# Side-chain choices in a minibinder for YwjG

The binding site on YwjG, an uncharacterized protein from Bacillus subtilis, is a mostly helical surface that mixes charged side chains, hydrophobic patches and exposed backbone. The binder is a two-helix design of 63 residues.

Target sequence: MLKIFTTQLTGIFSRIQDKESDAIEDGARLLAQAVISGHSIYLYGANELQGVFYEATESKEPFPSVKAFPENAEEVTESDRVLMFCSGTGTAEEQELAKELYEKGAGVVCVSPAAKDSAGIEQYCDVHIDSKLKMPLVPDEDGTRYGFPSLMTALYVYHALSFTLKEILQEYA

Starting binder: SLADLIRRALRELGKKLERREKKIEEAEESEDGEEVIEDAIKMLKMHIPKMLNFIAFFIEFFQ

Predicted starting complex, target first:
Amino acid sequence: MLKIFTTQLTGIFSRIQDKESDAIEDGARLLAQAVISGHSIYLYGANELQGVFYEATESKEPFPSVKAFPENAEEVTESDRVLMFCSGTGTAEEQELAKELYEKGAGVVCVSPAAKDSAGIEQYCDVHIDSKLKMPLVPDEDGTRYGFPSLMTALYVYHALSFTLKEILQEYA
Amino acid sequence: SLADLIRRALRELGKKLERREKKIEEAEESEDGEEVIEDAIKMLKMHIPKMLNFIAFFIEFFQ
């Protein structure tokens, strides 16, 4: 089943590349504002998506200006930017958090699958990037499905943002 | 391009306005109309400066 998983995962990456390139560019530009102004990019990752923070800080190519999202959102200023990797289309708690940040003037970039009628986290962010992962990728013989690569797809978007941010900062004179 | 960035920014503003317009229509069927209008004004006061700042950064630093 690895061939099926690889094909399906590659299909998701292709759809993100094809459909979300404008959102990725806008997100990277918003995040660049924190780097240029000497402020912070706070990274929020729901559950296993905390793995994006480890990639951003512990890899050989760390993400600039990144900090762990604080326990108290009051620490986030309107000059800071927030990158949120949300659970599903955004839990009620995640939506309340995004709304608080959005209303105080902080720049908010959210990564999640898109909700029907835009009812999810996307209503409370400045930029929303659709991760395209809605269901497990591998069909089993009994009609069930397995293989839900939430962190792999989040990391794809993370790297797309990282590469785009690098290009934007290199063009900054 | 700058034109594409402005077009996308205006589209996002339009989405936020459309959500408020729906809430206003729903509130006219109830007694919450004044509160919904105040929320729409608050959204505009917050969002428009954020949008202008985003565009201004592009012009100043990126083209």

On the target, the site includes acidic D22, D26, E103 and D126, aliphatic L30, I36 and I168, and aromatic Y102 and Y172. All structures and effects described here come from comparing computed models, not from measurement. Each trial mutates the template, the best design so far.

## Trial 1: F57->N + F61->V

Neither the template nor this variant is the better predicted binder; they fare equally poorly. Two aromatic side chains on binder helix 2 become smaller, but neither design docks reliably enough for contacts to be read. The template stays.

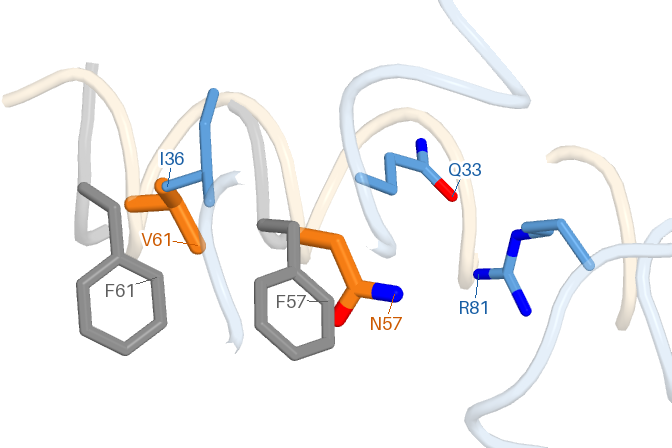
F57->N + F61->V near target Q33, I36 and R81, with the old binder laid onto the new pose, old side chains gray, new ones orange and target residues blue. Only one of the repeated predictions is pictured each time, with dashes for its possible hydrogen bonds; the text counts only contacts that most of the models share.

## Trial 2: F58->D + F61->H

For this variant, predicted affinity improves. A defined binding mode appears: D58 hydrogen-bonds to target Q33 and Y172, while H61 rests against target I36 and Y172. These polar replacements may help position helix 2, although their contributions cannot be separated. Both enter the template.

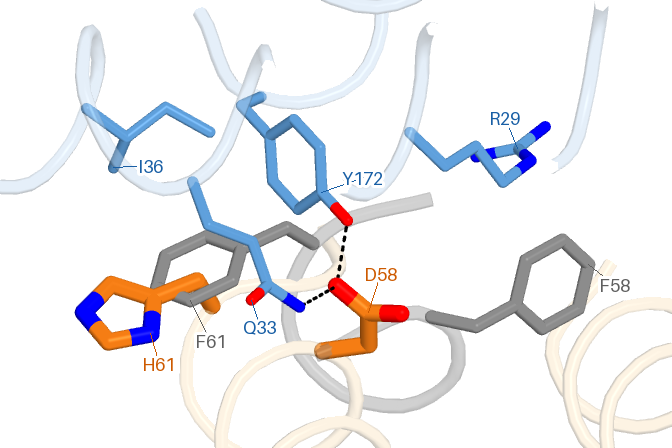
F58->D + F61->H with target R29, Q33, I36 and Y172.

## Trial 3: M46->I

Introduced into the binder, M46->I leaves predicted affinity about the same. On helix 2, methionine lies against target Y102 and E103, whereas the shorter isoleucine makes no consistent contact. Gains elsewhere, including binder H47 meeting target Y102, may compensate. The mutation is not kept.

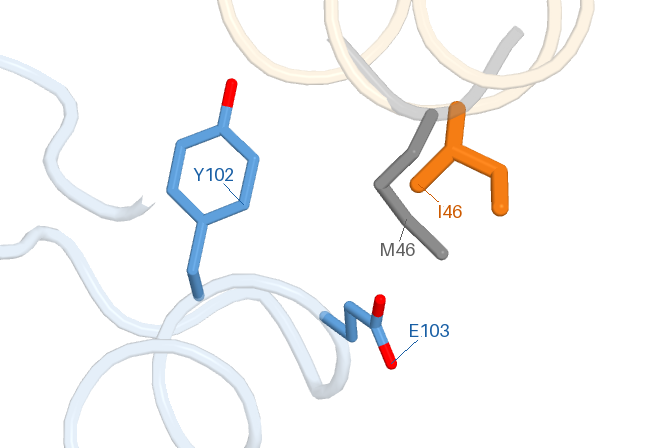
M46->I beside target Y102 and E103.

## Trial 4: R11->N + K50->R

Of the two designs, the template is the better predicted binder, and it stays. Its R11, on helix 1, forms salt bridges with target D22 and D26. Its K50, on helix 2, touches target Y102 and G105, bonds to the A106 backbone and pairs with D126.

The variant has no reliable placement. Asparagine removes a charge, and arginine's broad tip may not fit where lysine does; either could be responsible.

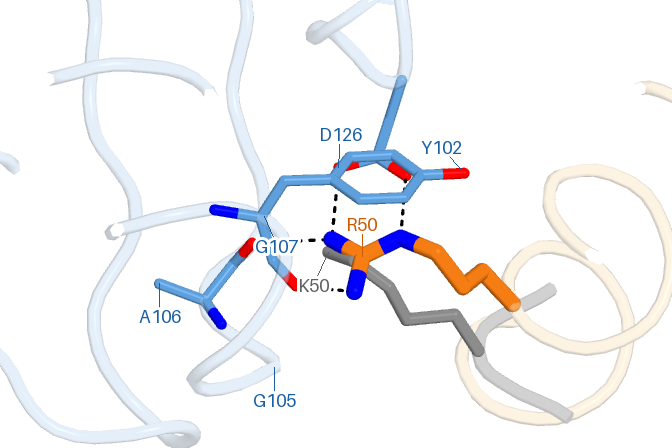
K50->R among target Y102, G105, A106, G107 and D126.

## Trial 5: E12->R + Q63->G

With this pair, modelled affinity rises. On helix 1, E12 holds a negative charge near target D26, and arginine turns that likely repulsion into a salt bridge. Terminal Q63 only grazes the target. Glycine makes no lasting contact, but neighboring F62 now settles against target I36, I168 and Y172. Either change could help, and both are carried forward.

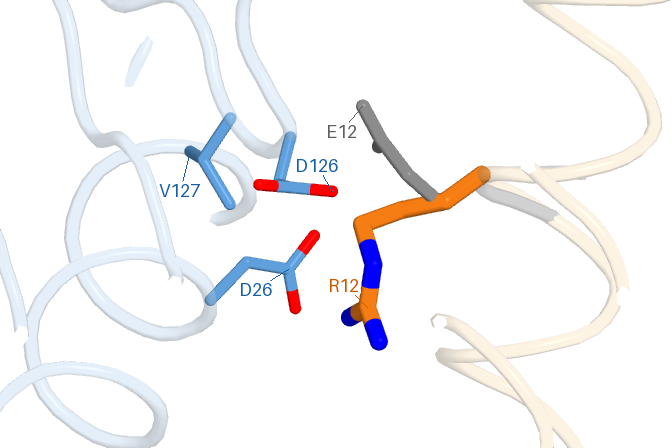
E12->R with target D26, D126 and V127.

## Trial 6: R8->H + R12->S

Together, these mutations compromise predicted affinity. On helix 1, R8 forms salt bridges with target D22 and D26, and R12 with D26. Histidine retains packing and makes a hydrogen bond to D26, while serine hardly reaches it. The acidic patch appears to prefer long, positive side chains to merely polar ones. Both arginines stay.

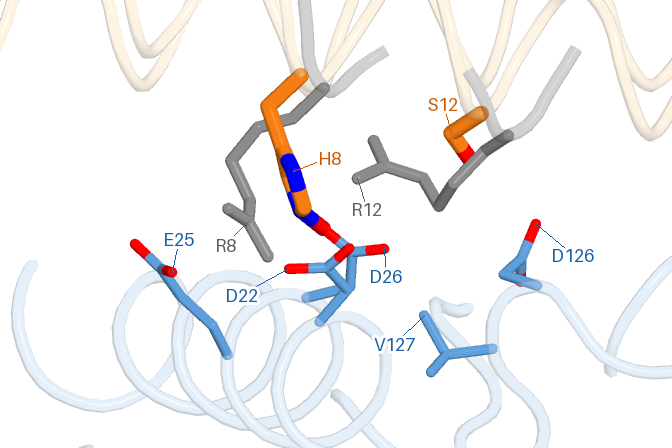
R8->H + R12->S near target D22, E25, D26 and D126.

## Trial 7: M46->I

Between the current template and this variant, the better predicted binder is the variant. Isoleucine now lies against target Y102 and E103, as methionine does, so the contacts do not explain the gain. The contrast with trial 3 suggests that the effect depends on the surrounding sequence. I46 joins the template.

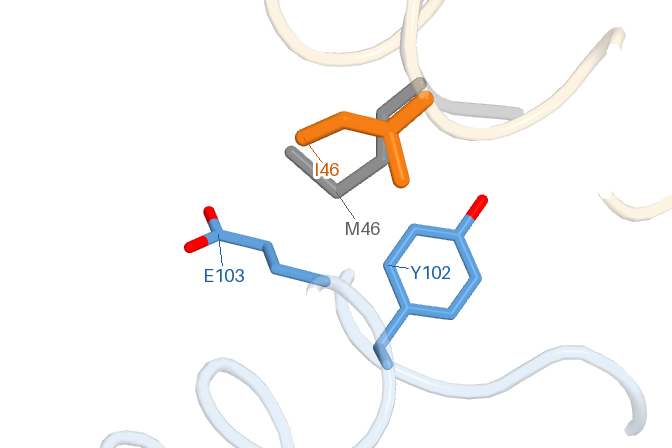
M46->I with target Y102 and E103.

## Trial 8: R20->Q + F57->Y

For this variant, expected affinity holds roughly steady. Neither residue at position 20, on helix 1, engages the target consistently. F57 covers target Q33, I36 and S37, whereas tyrosine touches only Q33 and bonds to its backbone. Trading packing for a hydrogen bond seems to bring little, and neither mutation is kept.

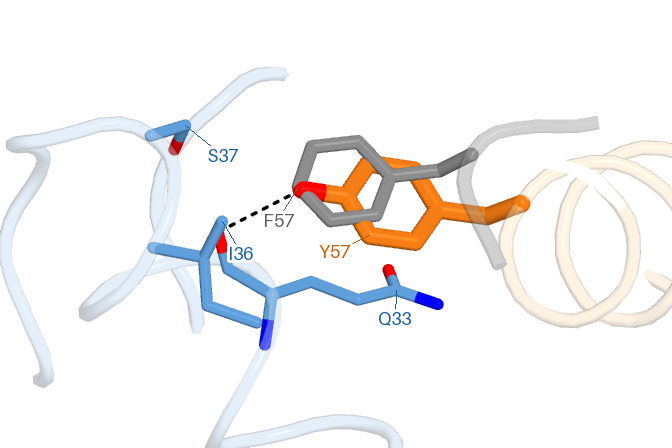
F57->Y beside target Q33, I36 and S37.

## Trial 9: E26->R + H61->L

In combination, these mutations severely reduce predicted affinity. Replacing E26 on binder helix 1 removes a like charge near target D117, but arginine finds no partner. L61 retains histidine's contacts with target I36 and Y172 and adds Q33, while binder F57 loses target I36. These modest changes do not account for so large a drop. The template stands.

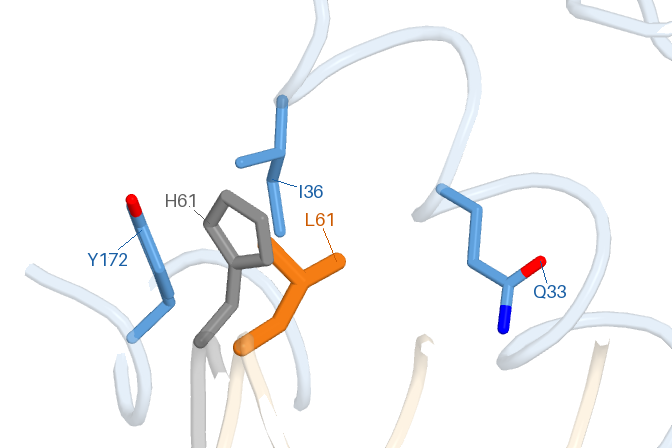
H61->L with target Q33, I36 and Y172.

## Trial 10: D39->E + D58->F

Of template and variant, the variant is predicted to bind better. On helix 2, the longer E39 reaches a salt bridge with target K99 that aspartate lacks, though it also approaches negative E103. Restoring F58 exchanges a hydrogen bond to target Q33 for packing against target R29. Both are kept, so the binding mode does not require D58 in this background.

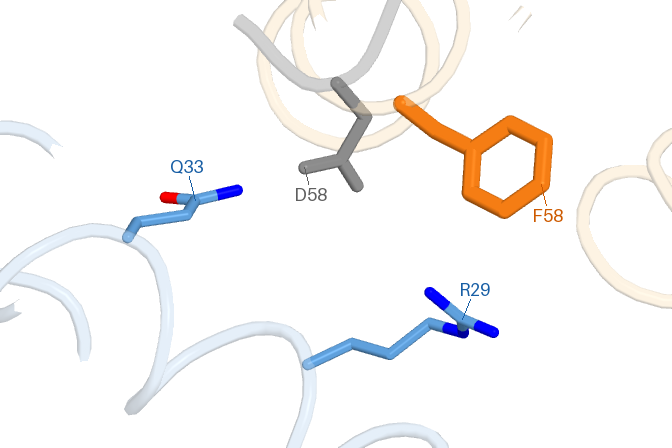
D58->F near target R29 and Q33.

## Trial 11: R12->Y + F58->D

For this variant, computed affinity falls steeply. Y12 still touches target D26 and bonds to the D126 backbone, but cannot form a salt bridge. D58 trades target R29 for Q33. The binder shifts, and its R8 loses the salt bridge to target D22. Weaker charge pairing is a plausible cause, though neither mutation is isolated. Both are dropped.

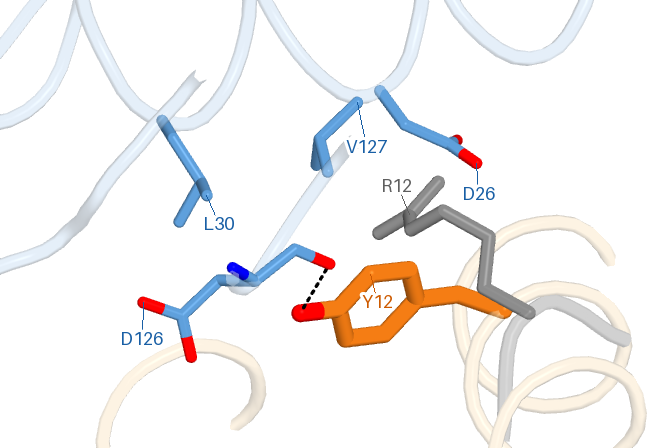
R12->Y near target D26, L30, D126 and V127, with the old binder laid onto the new pose.

## Trial 12: R20->Q + H47->F

Placed in the binder, this pair greatly weakens predicted affinity. Position 20 gives up only a glancing contact with target Q123. H47, on helix 2, both presses against target Y102 and hydrogen-bonds to it; phenylalanine preserves only the packing. The lost bond is the likelier cause, and the template is unchanged.

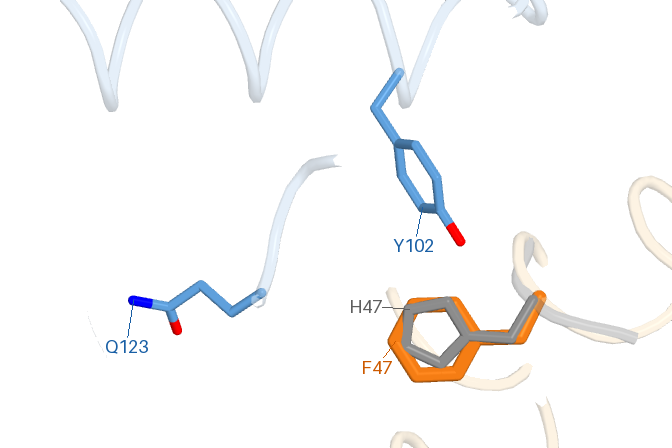
H47->F with target Y102 and Q123.

## Trial 13: H47->F

Against this single mutant, the template is by far the better predicted binder, and it stays. The variant no longer docks convincingly, so H47->F is damaging without any change at position 20. A ring alone apparently cannot replace histidine's hydrogen bond to target Y102.

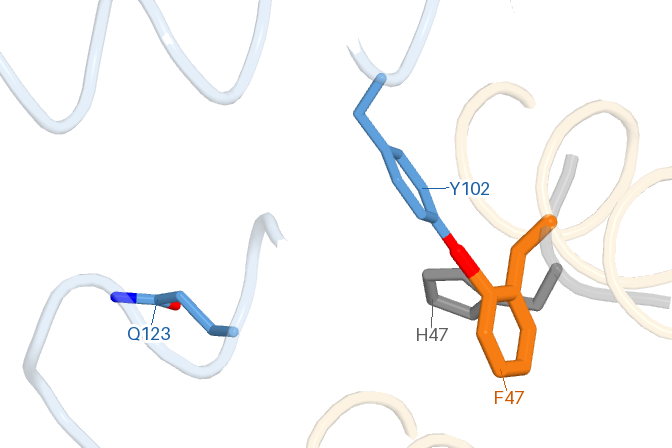
H47->F beside target Y102 and Q123.

## Trial 14: R19->M + H47->L

With these mutations, modelled affinity declines sharply. R19, on helix 1, touches target A119 and hydrogen-bonds to Q123, whereas methionine meets target S118 instead. L47 scarcely reaches target Y102. The result fits a need for histidine at 47, though losing R19 may contribute. Neither mutation is kept.

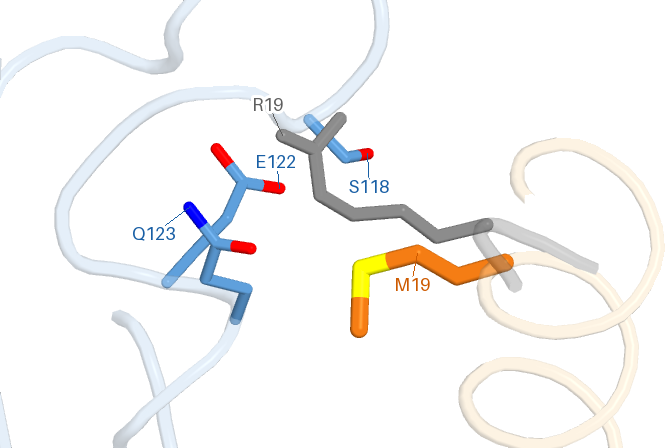
R19->M near target S118, E122 and Q123, with the old binder laid onto the new pose.

## Trial 15: R20->E

Introduced alone, R20->E improves predicted affinity. Arginine only brushes target Q123, and glutamate has no stable partner, although binder M43 gains contact with target E103. The benefit may be indirect, perhaps through charge balance along helix 1. E20 enters the template.

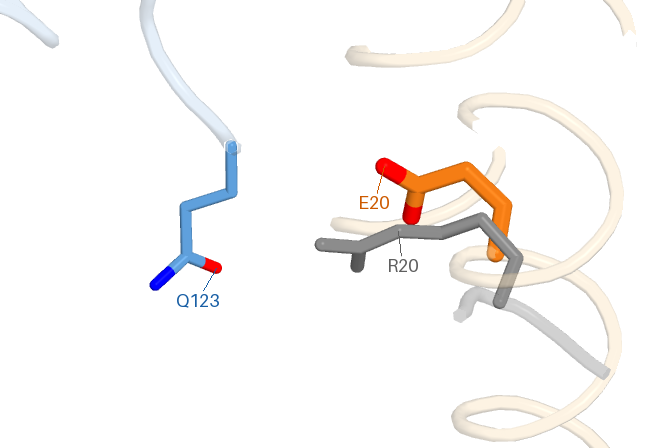
R20->E with target Q123.

## Trial 16: L17->I

Of the two, the template is predicted to bind far better, and it is retained. Neither side chain at this helix 1 position contacts the target steadily, yet binder R8 loses packing against target D26, and binder K50 against target G105 and D126. Beta-branched isoleucine may disturb the helix or its fit with helix 2.

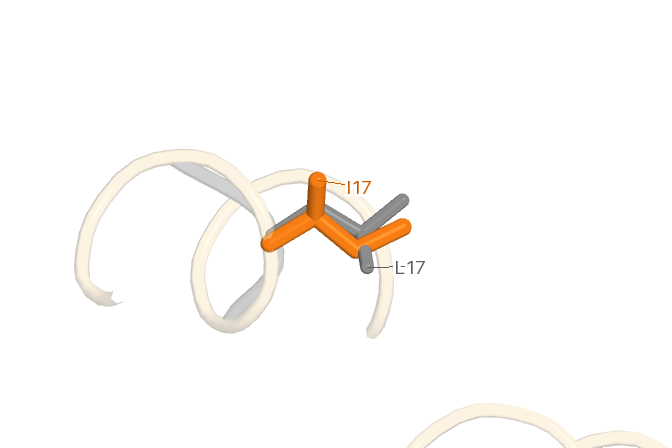
L17->I, with no target residue close enough to be drawn.

## Trial 17: I46->M

For this reversion, predicted affinity is essentially unchanged. Both residues lie against target Y102 and E103, and polar contacts elsewhere are both gained and lost. I46 stays, though its advantage appears in only one of the three backgrounds tested.

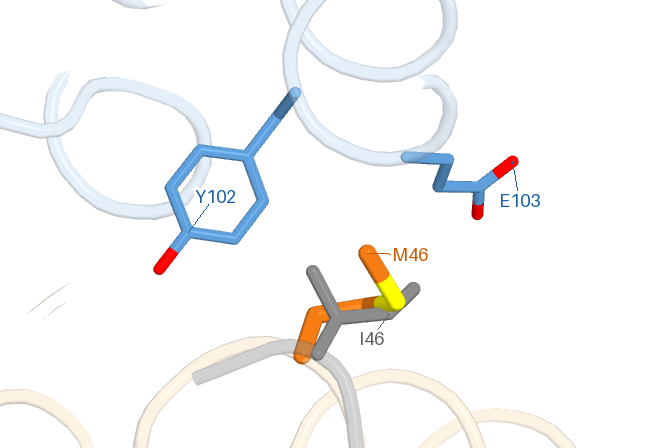
I46->M beside target Y102 and E103.

## What YwjG wants from a binder

The best design is the template from trial 15, which carries E12->R + R20->E + D39->E + M46->I + F61->H + Q63->G and is predicted to bind far better than the start.

Final binder: SLADLIRRALRRLGKKLEREEKKIEEAEESEDGEEVIEEAIKMLKIHIPKMLNFIAFFIEHFG

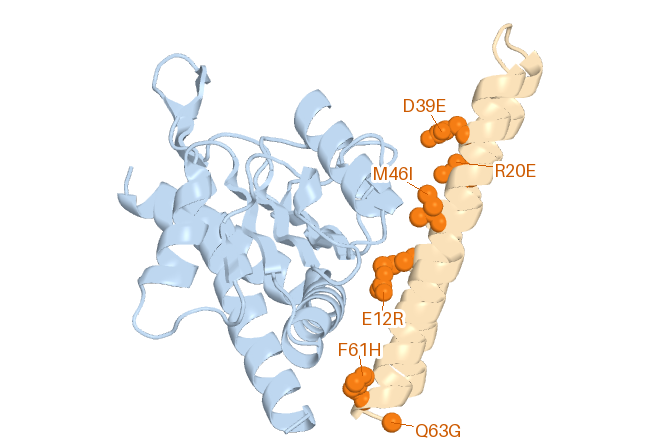
The whole final complex, with the target pale blue, the binder pale orange and side chains that differ from the start as orange spheres.

On binder helix 1, the predictions favor long, positive side chains. R8 and R12 pair with the target's D22 and D26 patch, while K16 and R19 reach target Q123.

On helix 2, they favor hydrogen-bonding H47 against target Y102, beside K50, which pairs with target D126. Binder M43 and either isoleucine or methionine at 46 supply nonpolar packing, and E39 and K42 complement target K99 and E103. Farther along, the binder presents rings: F54 and F58 around target R29, and F57, H61 and F62 across the target's I36 and Y172 patch. Several of these preferences rest on modelled contacts or paired mutations alone.

The predictions argue against nonpolar replacements for binder H47 and against removing the arginines that face the acidic patch. Positions outside the interface also matter: the models prefer glutamate to arginine at 20 and strongly disfavor isoleucine in place of L17.